Designing a minibinder against bleomycin resistance protein

Target, bacterial bleomycin resistance protein: MDNWAVLVPELVVRDIKKSIYFWCEIIGFNIRYDRPEQGFAYLDREGAQIMLEQYQGKDDHWLTAPFGKTLGNGVNFQIEVTEVAPILARLEQANWPLFQPCADVWHRANEIEIGLRQCLVQDPDGYLLRLAQNIGKRAIID

Starting binder: SPFDLEIVHKGQVILFRHRHSRILARLAQAGGEDREALRKELRANLQSGRDYLAEFRREYAAALAAQ

Every structure and binding outcome here is computed, not measured.

1. In the starting binder, Ile7 rests against target Lys18, Tyr21 and Trp96, Gly11 grazes target Lys17, Ile20 and Tyr21, and Arg19 meets target Pro36. How is binding affected by Ile7 to His, Gly11 to Pro and Arg19 to Trp? Prediction: Very negatively. No reliable binding position emerges. Proline may distort the binder's first helix, and histidine may suit the greasy patch less well than isoleucine.

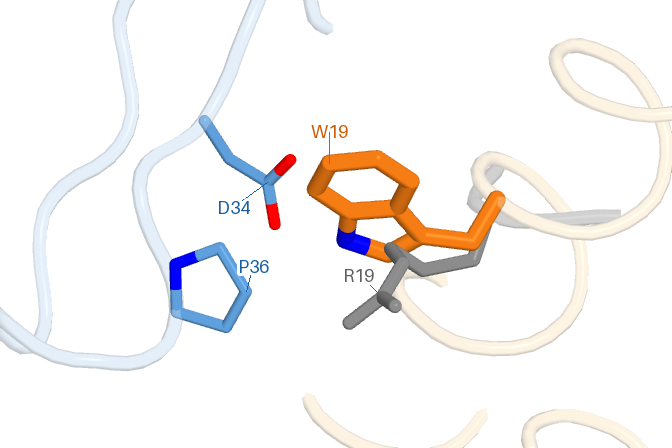
Arg19 to Trp near target Asp34 and Pro36, with the old side chain gray, the new one orange and target residues blue. In every panel, a dashed line is a polar contact in that particular model; a bond that most other predictions lack is treated as absent in the text.

2. Binder Gly11 lies close to target Lys17, Ile20 and Tyr21, while binder His18 touches target Ile31. Do Gly11 to Tyr and His18 to Trp give the target a stronger partner than the current lead? Prediction: No, a much weaker one. The candidate cannot be placed with confidence, perhaps because a large ring does not fit where glycine sits.

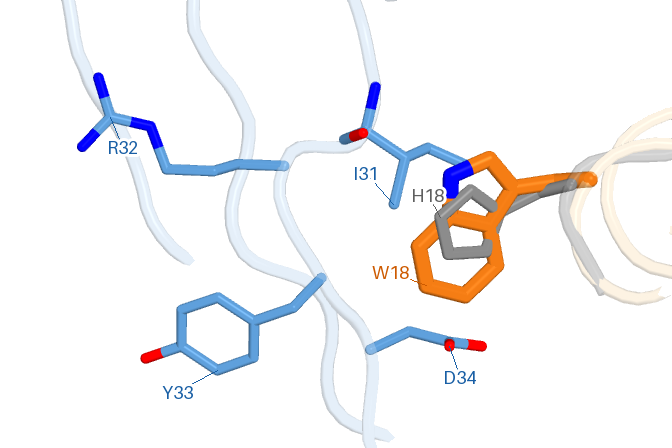
His18 to Trp beside target Ile31, Arg32, Tyr33 and Asp34.

3. Binder Asp4 forms a salt bridge with target Lys18, Gly11 skims the target, and Ile14 contacts target Ile20, Cys24 and Glu25. Weaker or stronger: the binder with Asp4 to Glu, Gly11 to Pro and Ile14 to Val? Prediction: Far weaker. The complex is uncertain. Two substitutions are conservative, so suspicion falls on proline, which interrupts a helix's backbone hydrogen bonds.

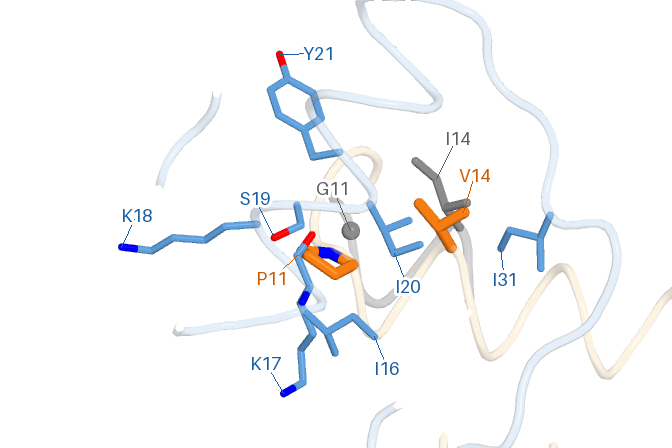
Ile14 to Val and Gly11 to Pro near target Lys17, Ile20 and Tyr21.

4. Binder Val8 leans on target Lys17 and Lys18, and binder Lys10 on target Tyr21. Would Val8 to Ser and Lys10 to Phe make binding worse or better? Prediction: Worse. Phe10 still meets target Tyr21, but Ser8 touches only target Lys17. Reduced packing or the loss of lysine's charge could be responsible.

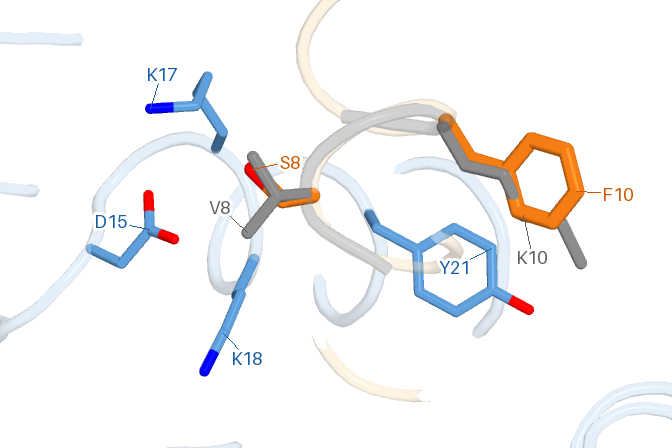
Val8 to Ser and Lys10 to Phe with target Asp15, Lys17, Lys18 and Tyr21.

5. Binder Phe3 brushes target Ala94, Asp4 pairs with target Lys18, and Ile14 sits against target Ile20, Cys24 and Glu25. How do Phe3 to Val, Asp4 to Pro and Ile14 to Met affect binding? Prediction: Very negatively. There is no dependable complex to inspect. Proline cannot supply the salt bridge, which is one plausible cause.

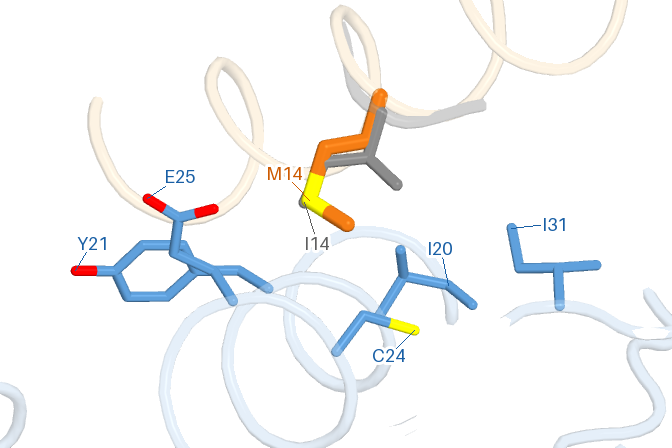
Ile14 to Met among target Ile20, Tyr21, Cys24 and Glu25.

6. Binder Val8 contacts target Lys17 and Lys18, and binder Gln12 also reaches target Lys17. Do Val8 to Ser and Gln12 to Tyr make a stronger partner? Prediction: Yes, a stronger one, which becomes the current lead. Ser8 hydrogen-bonds to target Asp15, both new residues touch target Lys17, and binder Leu15 gains contact with target Ile31. Serine also appears in the weaker fourth candidate, so any benefit seems to depend on its neighbours. The tyrosine ring may give the target lysine a broader surface to lie against.

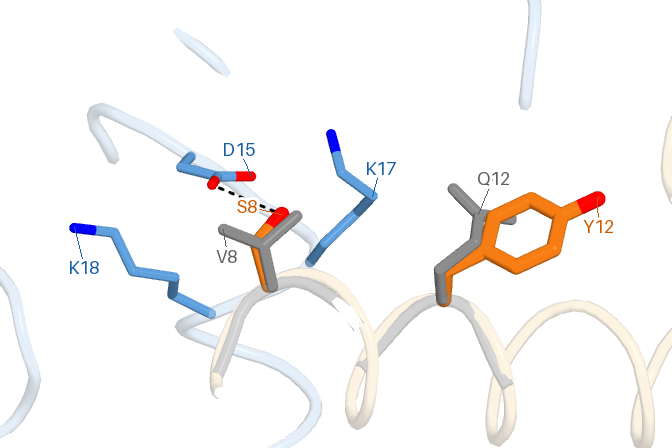
Val8 to Ser and Gln12 to Tyr with target Asp15, Lys17 and Lys18.

7. In the new lead, Asp4 and Arg19 form salt bridges with target Lys18 and Asp34, respectively, and Ser8 bonds to target Asp15. Weaker or stronger: the binder with Asp4 to Val, Ser8 to Asp and Arg19 to Asn? Prediction: Much weaker. Both bridges vanish, and Asp8 puts a negative charge beside target Asp15. Lost attraction and added repulsion probably combine.

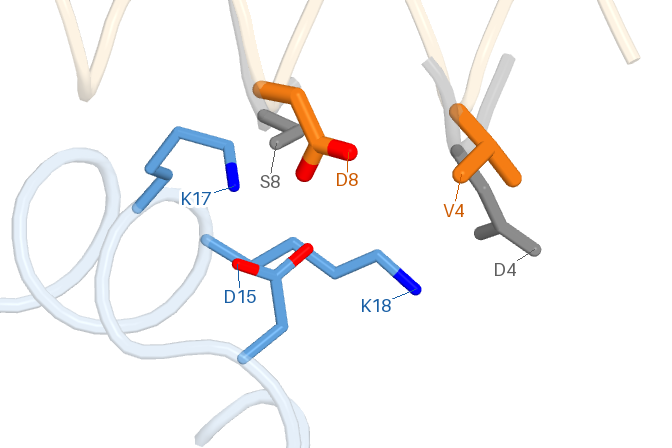
Ser8 to Asp and Asp4 to Val near target Asp15, Lys17 and Lys18.

8. Binder Gly11 and Ile14 face the patch around target Ile20, while Arg19 contacts target Asp34 and Pro36. Would Gly11 to Leu, Ile14 to Arg and Arg19 to Glu make binding worse or better? Prediction: Far worse. The binder finds no convincing placement. Crowding at position 11, a charge on a greasy patch and repulsion from target Asp34 are all possible causes.

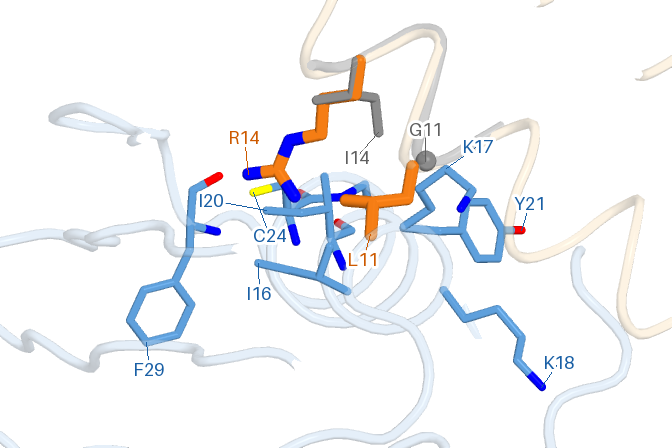
Ile14 to Arg and Gly11 to Leu facing target Ile20, Tyr21, Cys24 and Glu25.

9. Binder Asp4 pairs with target Lys18, Tyr12 lies against target Lys17, and Leu15 touches target Ile20 and Ile31. How is binding affected by Asp4 to Lys, Tyr12 to Arg and Leu15 to Met? Prediction: Very negatively. The modelled arrangement is unreliable, but the target lysines would be expected to repel the new positive charges.

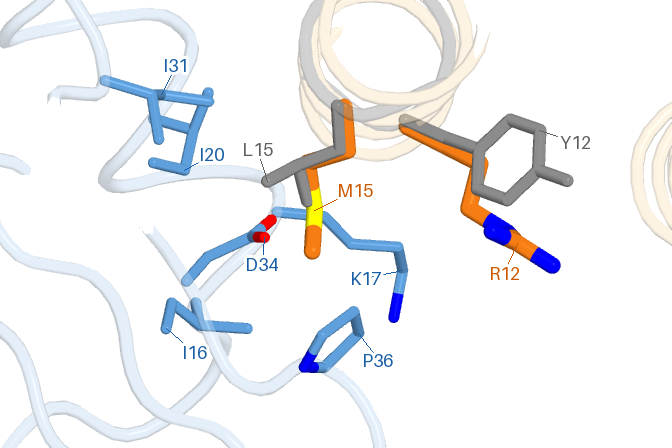
Leu15 to Met and Tyr12 to Arg near target Lys17, Ile20 and Ile31.

10. Binder Asp4 bridges to target Lys18, Gly11 skims the target, and Tyr12 meets target Lys17. Do Asp4 to Trp, Gly11 to Val and Tyr12 to Trp yield a stronger partner? Prediction: No, a far weaker one. No trustworthy complex results. Removing the acid and adding bulk at the glycine may both contribute.

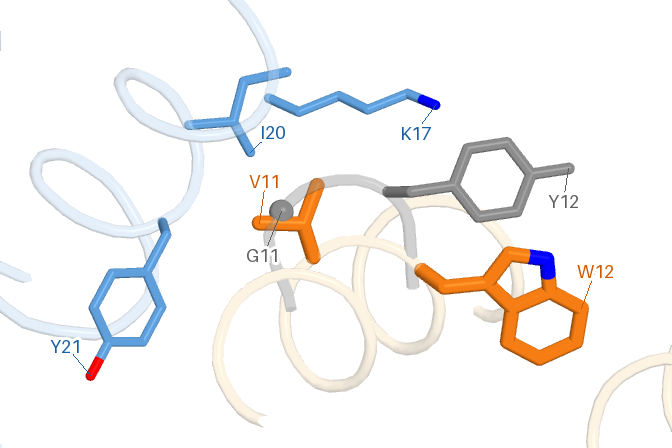
Gly11 to Val and Tyr12 to Trp beside target Lys17, Ile20 and Tyr21.

11. Binder His18 touches target Ile31, whereas binder Phe3 and Asn45, the latter on the second helix, make no lasting target contact. Weaker or stronger: the binder with Phe3 to Arg, His18 to Tyr and Asn45 to His? Prediction: Stronger, and all three substitutions carry forward. Arg3 hydrogen-bonds to the backbone of target Ala94 and Asn95. Tyr18 nestles against target Ile31, Tyr33 and Asp34 and hydrogen-bonds to the backbone of target Arg32. His45 stays out of the interface, and Leu15 loses target Ile31. New anchors at both ends of the interface probably explain the gain, though neither is tested alone.

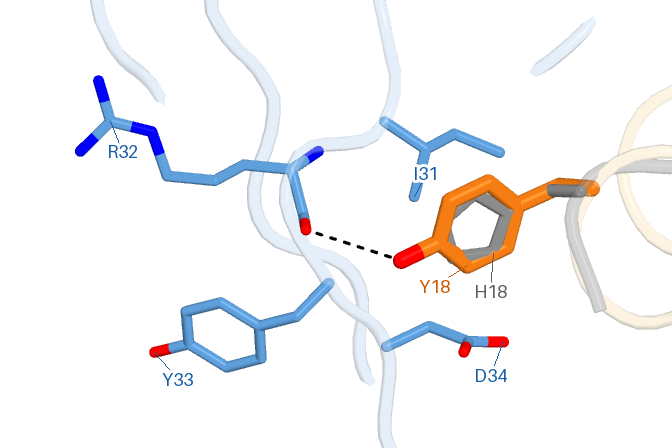
His18 to Tyr beside target Ile31, Arg32, Tyr33 and Asp34.

12. Binder Asp4 packs and pairs with target Lys18, Ser8 contacts target Asp15 and Lys17, and Lys10 meets target Tyr21. Would Asp4 to Glu, Ser8 to Gln and Lys10 to Trp make binding worse or better? Prediction: Much worse. The salt bridge, the bond to target Asp15 and the contact with target Tyr21 survive. However, positions 4 and 8 stop packing against the target lysines, and Arg3 loses its bond to target Asn95. Larger side chains may loosen the fit, though these changes hardly explain so large a drop.

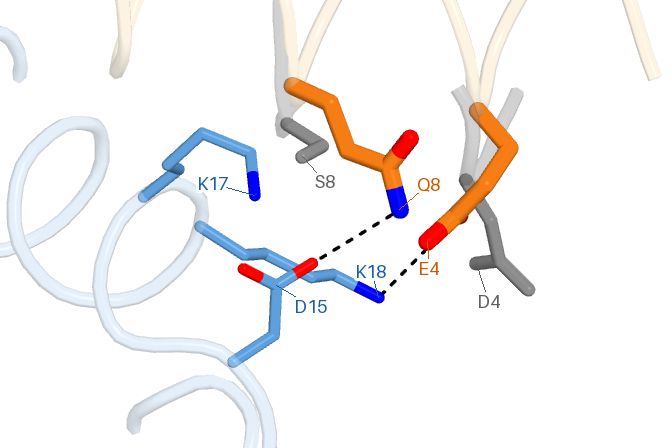
Ser8 to Gln and Asp4 to Glu with target Asp15, Lys17 and Lys18.

13. Binder Arg3 bonds to target Ala94 and Asn95, and Tyr18 lies along the target strand from Ile31 to Asp34. How do Arg3 to Val and Tyr18 to Gln affect binding? Prediction: Negatively. Val3 makes no persistent contact, Gln18 touches only target Ile31, bonding to its backbone, and Asp4 no longer packs against target Lys18. Arginine's reach, tyrosine's broad ring or both seem to matter.

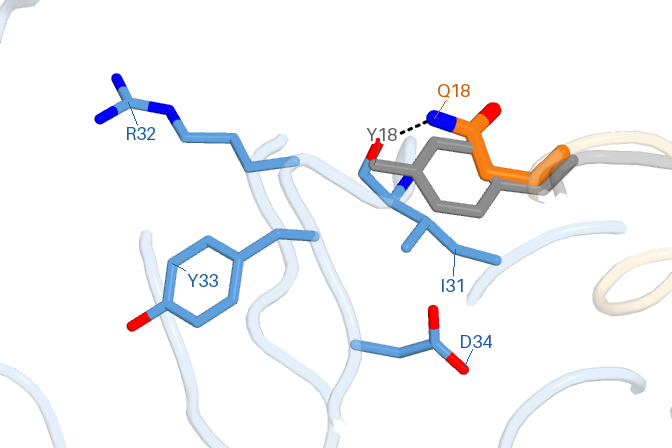
Tyr18 to Gln beside target Ile31, Arg32, Tyr33 and Asp34.

14. Binder Asp4 pairs with target Lys18, Ile7 contacts target Lys18, Tyr21 and Trp96, and Tyr18 covers the target strand. Do Asp4 to Phe, Ile7 to Phe and Tyr18 to Met give a stronger partner than the current lead? Prediction: No, a much weaker one. Its position on the target is unresolved. Hydrophobic bulk apparently cannot replace the salt bridge and hydrogen bond, and Phe7 may be too large.

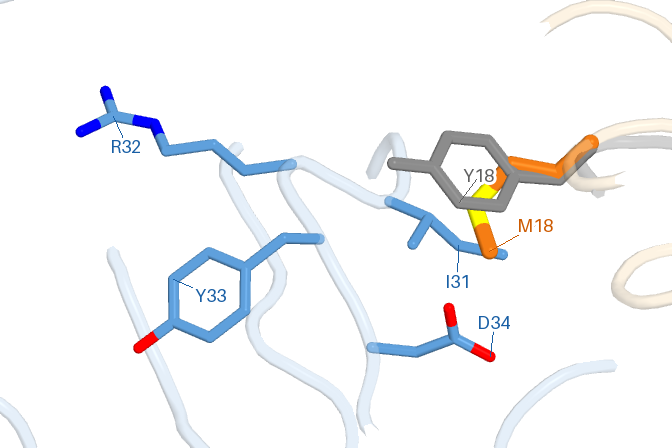
Tyr18 to Met near target Ile31, Arg32, Tyr33 and Asp34.

15. Binder Tyr12 touches target Lys17, Leu15 touches target Lys17 and Ile20, and Arg19 engages target Asp34 and Pro36. Weaker or stronger: the binder with Tyr12 to Asn, Leu15 to Val and Arg19 to Asn? Prediction: Far weaker. None of the new residues holds a target contact, the binder shifts, and its Arg3, Asp4 and Ser8 also lose interactions. The shorter side chains probably cannot span the gap.

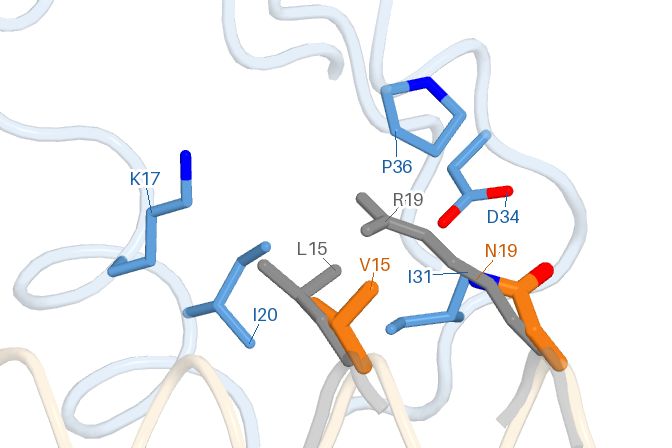
Leu15 to Val and Arg19 to Asn with target Lys17, Ile20, Asp34 and Pro36.

16. Binder Ser8 contacts target Asp15 and Lys17, Tyr18 lines the target strand, and binder Arg22 has no regular target partner. Would Ser8 to Lys, Tyr18 to His and Arg22 to Glu make binding worse or better? Prediction: Far worse. No clear binding mode appears. Lys8 may repel the nearby target lysines, and histidine probably gives up tyrosine's wider contact.

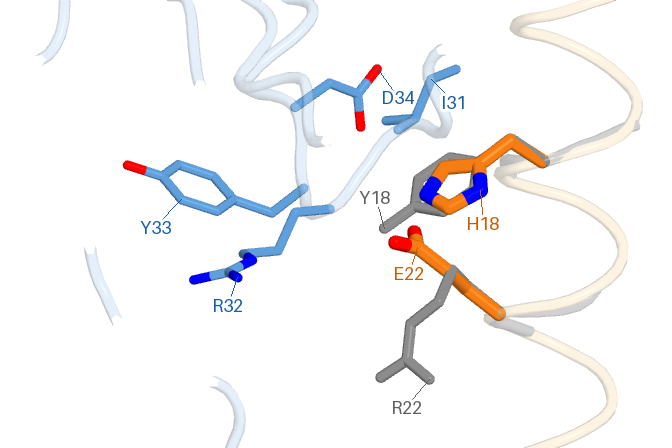
Tyr18 to His and Arg22 to Glu with target Ile31, Arg32, Tyr33 and Asp34.

17. Binder Arg3 and Tyr18 hydrogen-bond to the target backbone, and Arg19 bridges to target Asp34. How is binding affected by Arg3 to Ile, Tyr18 to Gly and Arg19 to Pro? Prediction: Very negatively. The complex cannot be modelled reliably. The new side chains cannot make those bonds, and adjacent glycine and proline likely destabilize the helix.

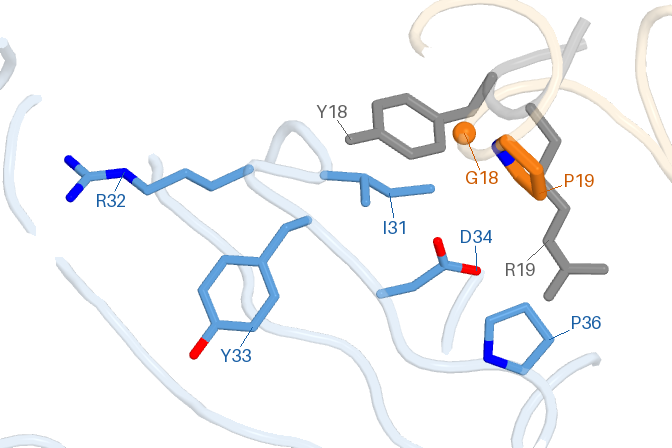
Tyr18 to Gly and Arg19 to Pro near target Ile31, Tyr33, Asp34 and Pro36.

The best design is candidate 11, predicted to bind far better than the start. It carries Phe3 to Arg, Val8 to Ser, Gln12 to Tyr, His18 to Tyr and Asn45 to His, and its interface is modelled with confidence.

Final binder: SPRDLEISHKGYVILFRYRHSRILARLAQAGGEDREALRKELRAHLQSGRDYLAEFRREYAAALAAQ

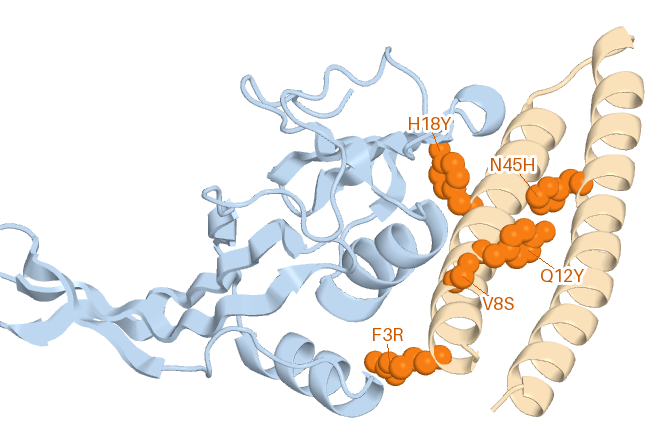
The final complex, with the target pale blue, the binder pale orange and side chains that differ from the start as orange spheres.

The predictions favor a binder whose first helix offers a hydrophobic centre flanked by polar anchors. In the centre, aliphatic Ile7 meets target Tyr21 and Trp96, while binder Ile14 and Leu15 cover target Ile20. Alongside, Lys10 rests on target Tyr21 and aromatic Tyr12 on target Lys17. At one end, long Arg3 reaches the target backbone, acidic Asp4 pairs with target Lys18, and small, polar Ser8 bonds to target Asp15. At the other, Tyr18 both covers and hydrogen-bonds to the target strand, and basic Arg19 pairs with target Asp34.

They also favor keeping binder Gly11, since every candidate that replaces it fares far worse. They disfavor proline in this helix, shorter side chains at positions 12, 15 and 19, positive charges facing the target lysines, and acids facing target Asp15 or Asp34. Because every candidate combines substitutions, each of these preferences remains an inference.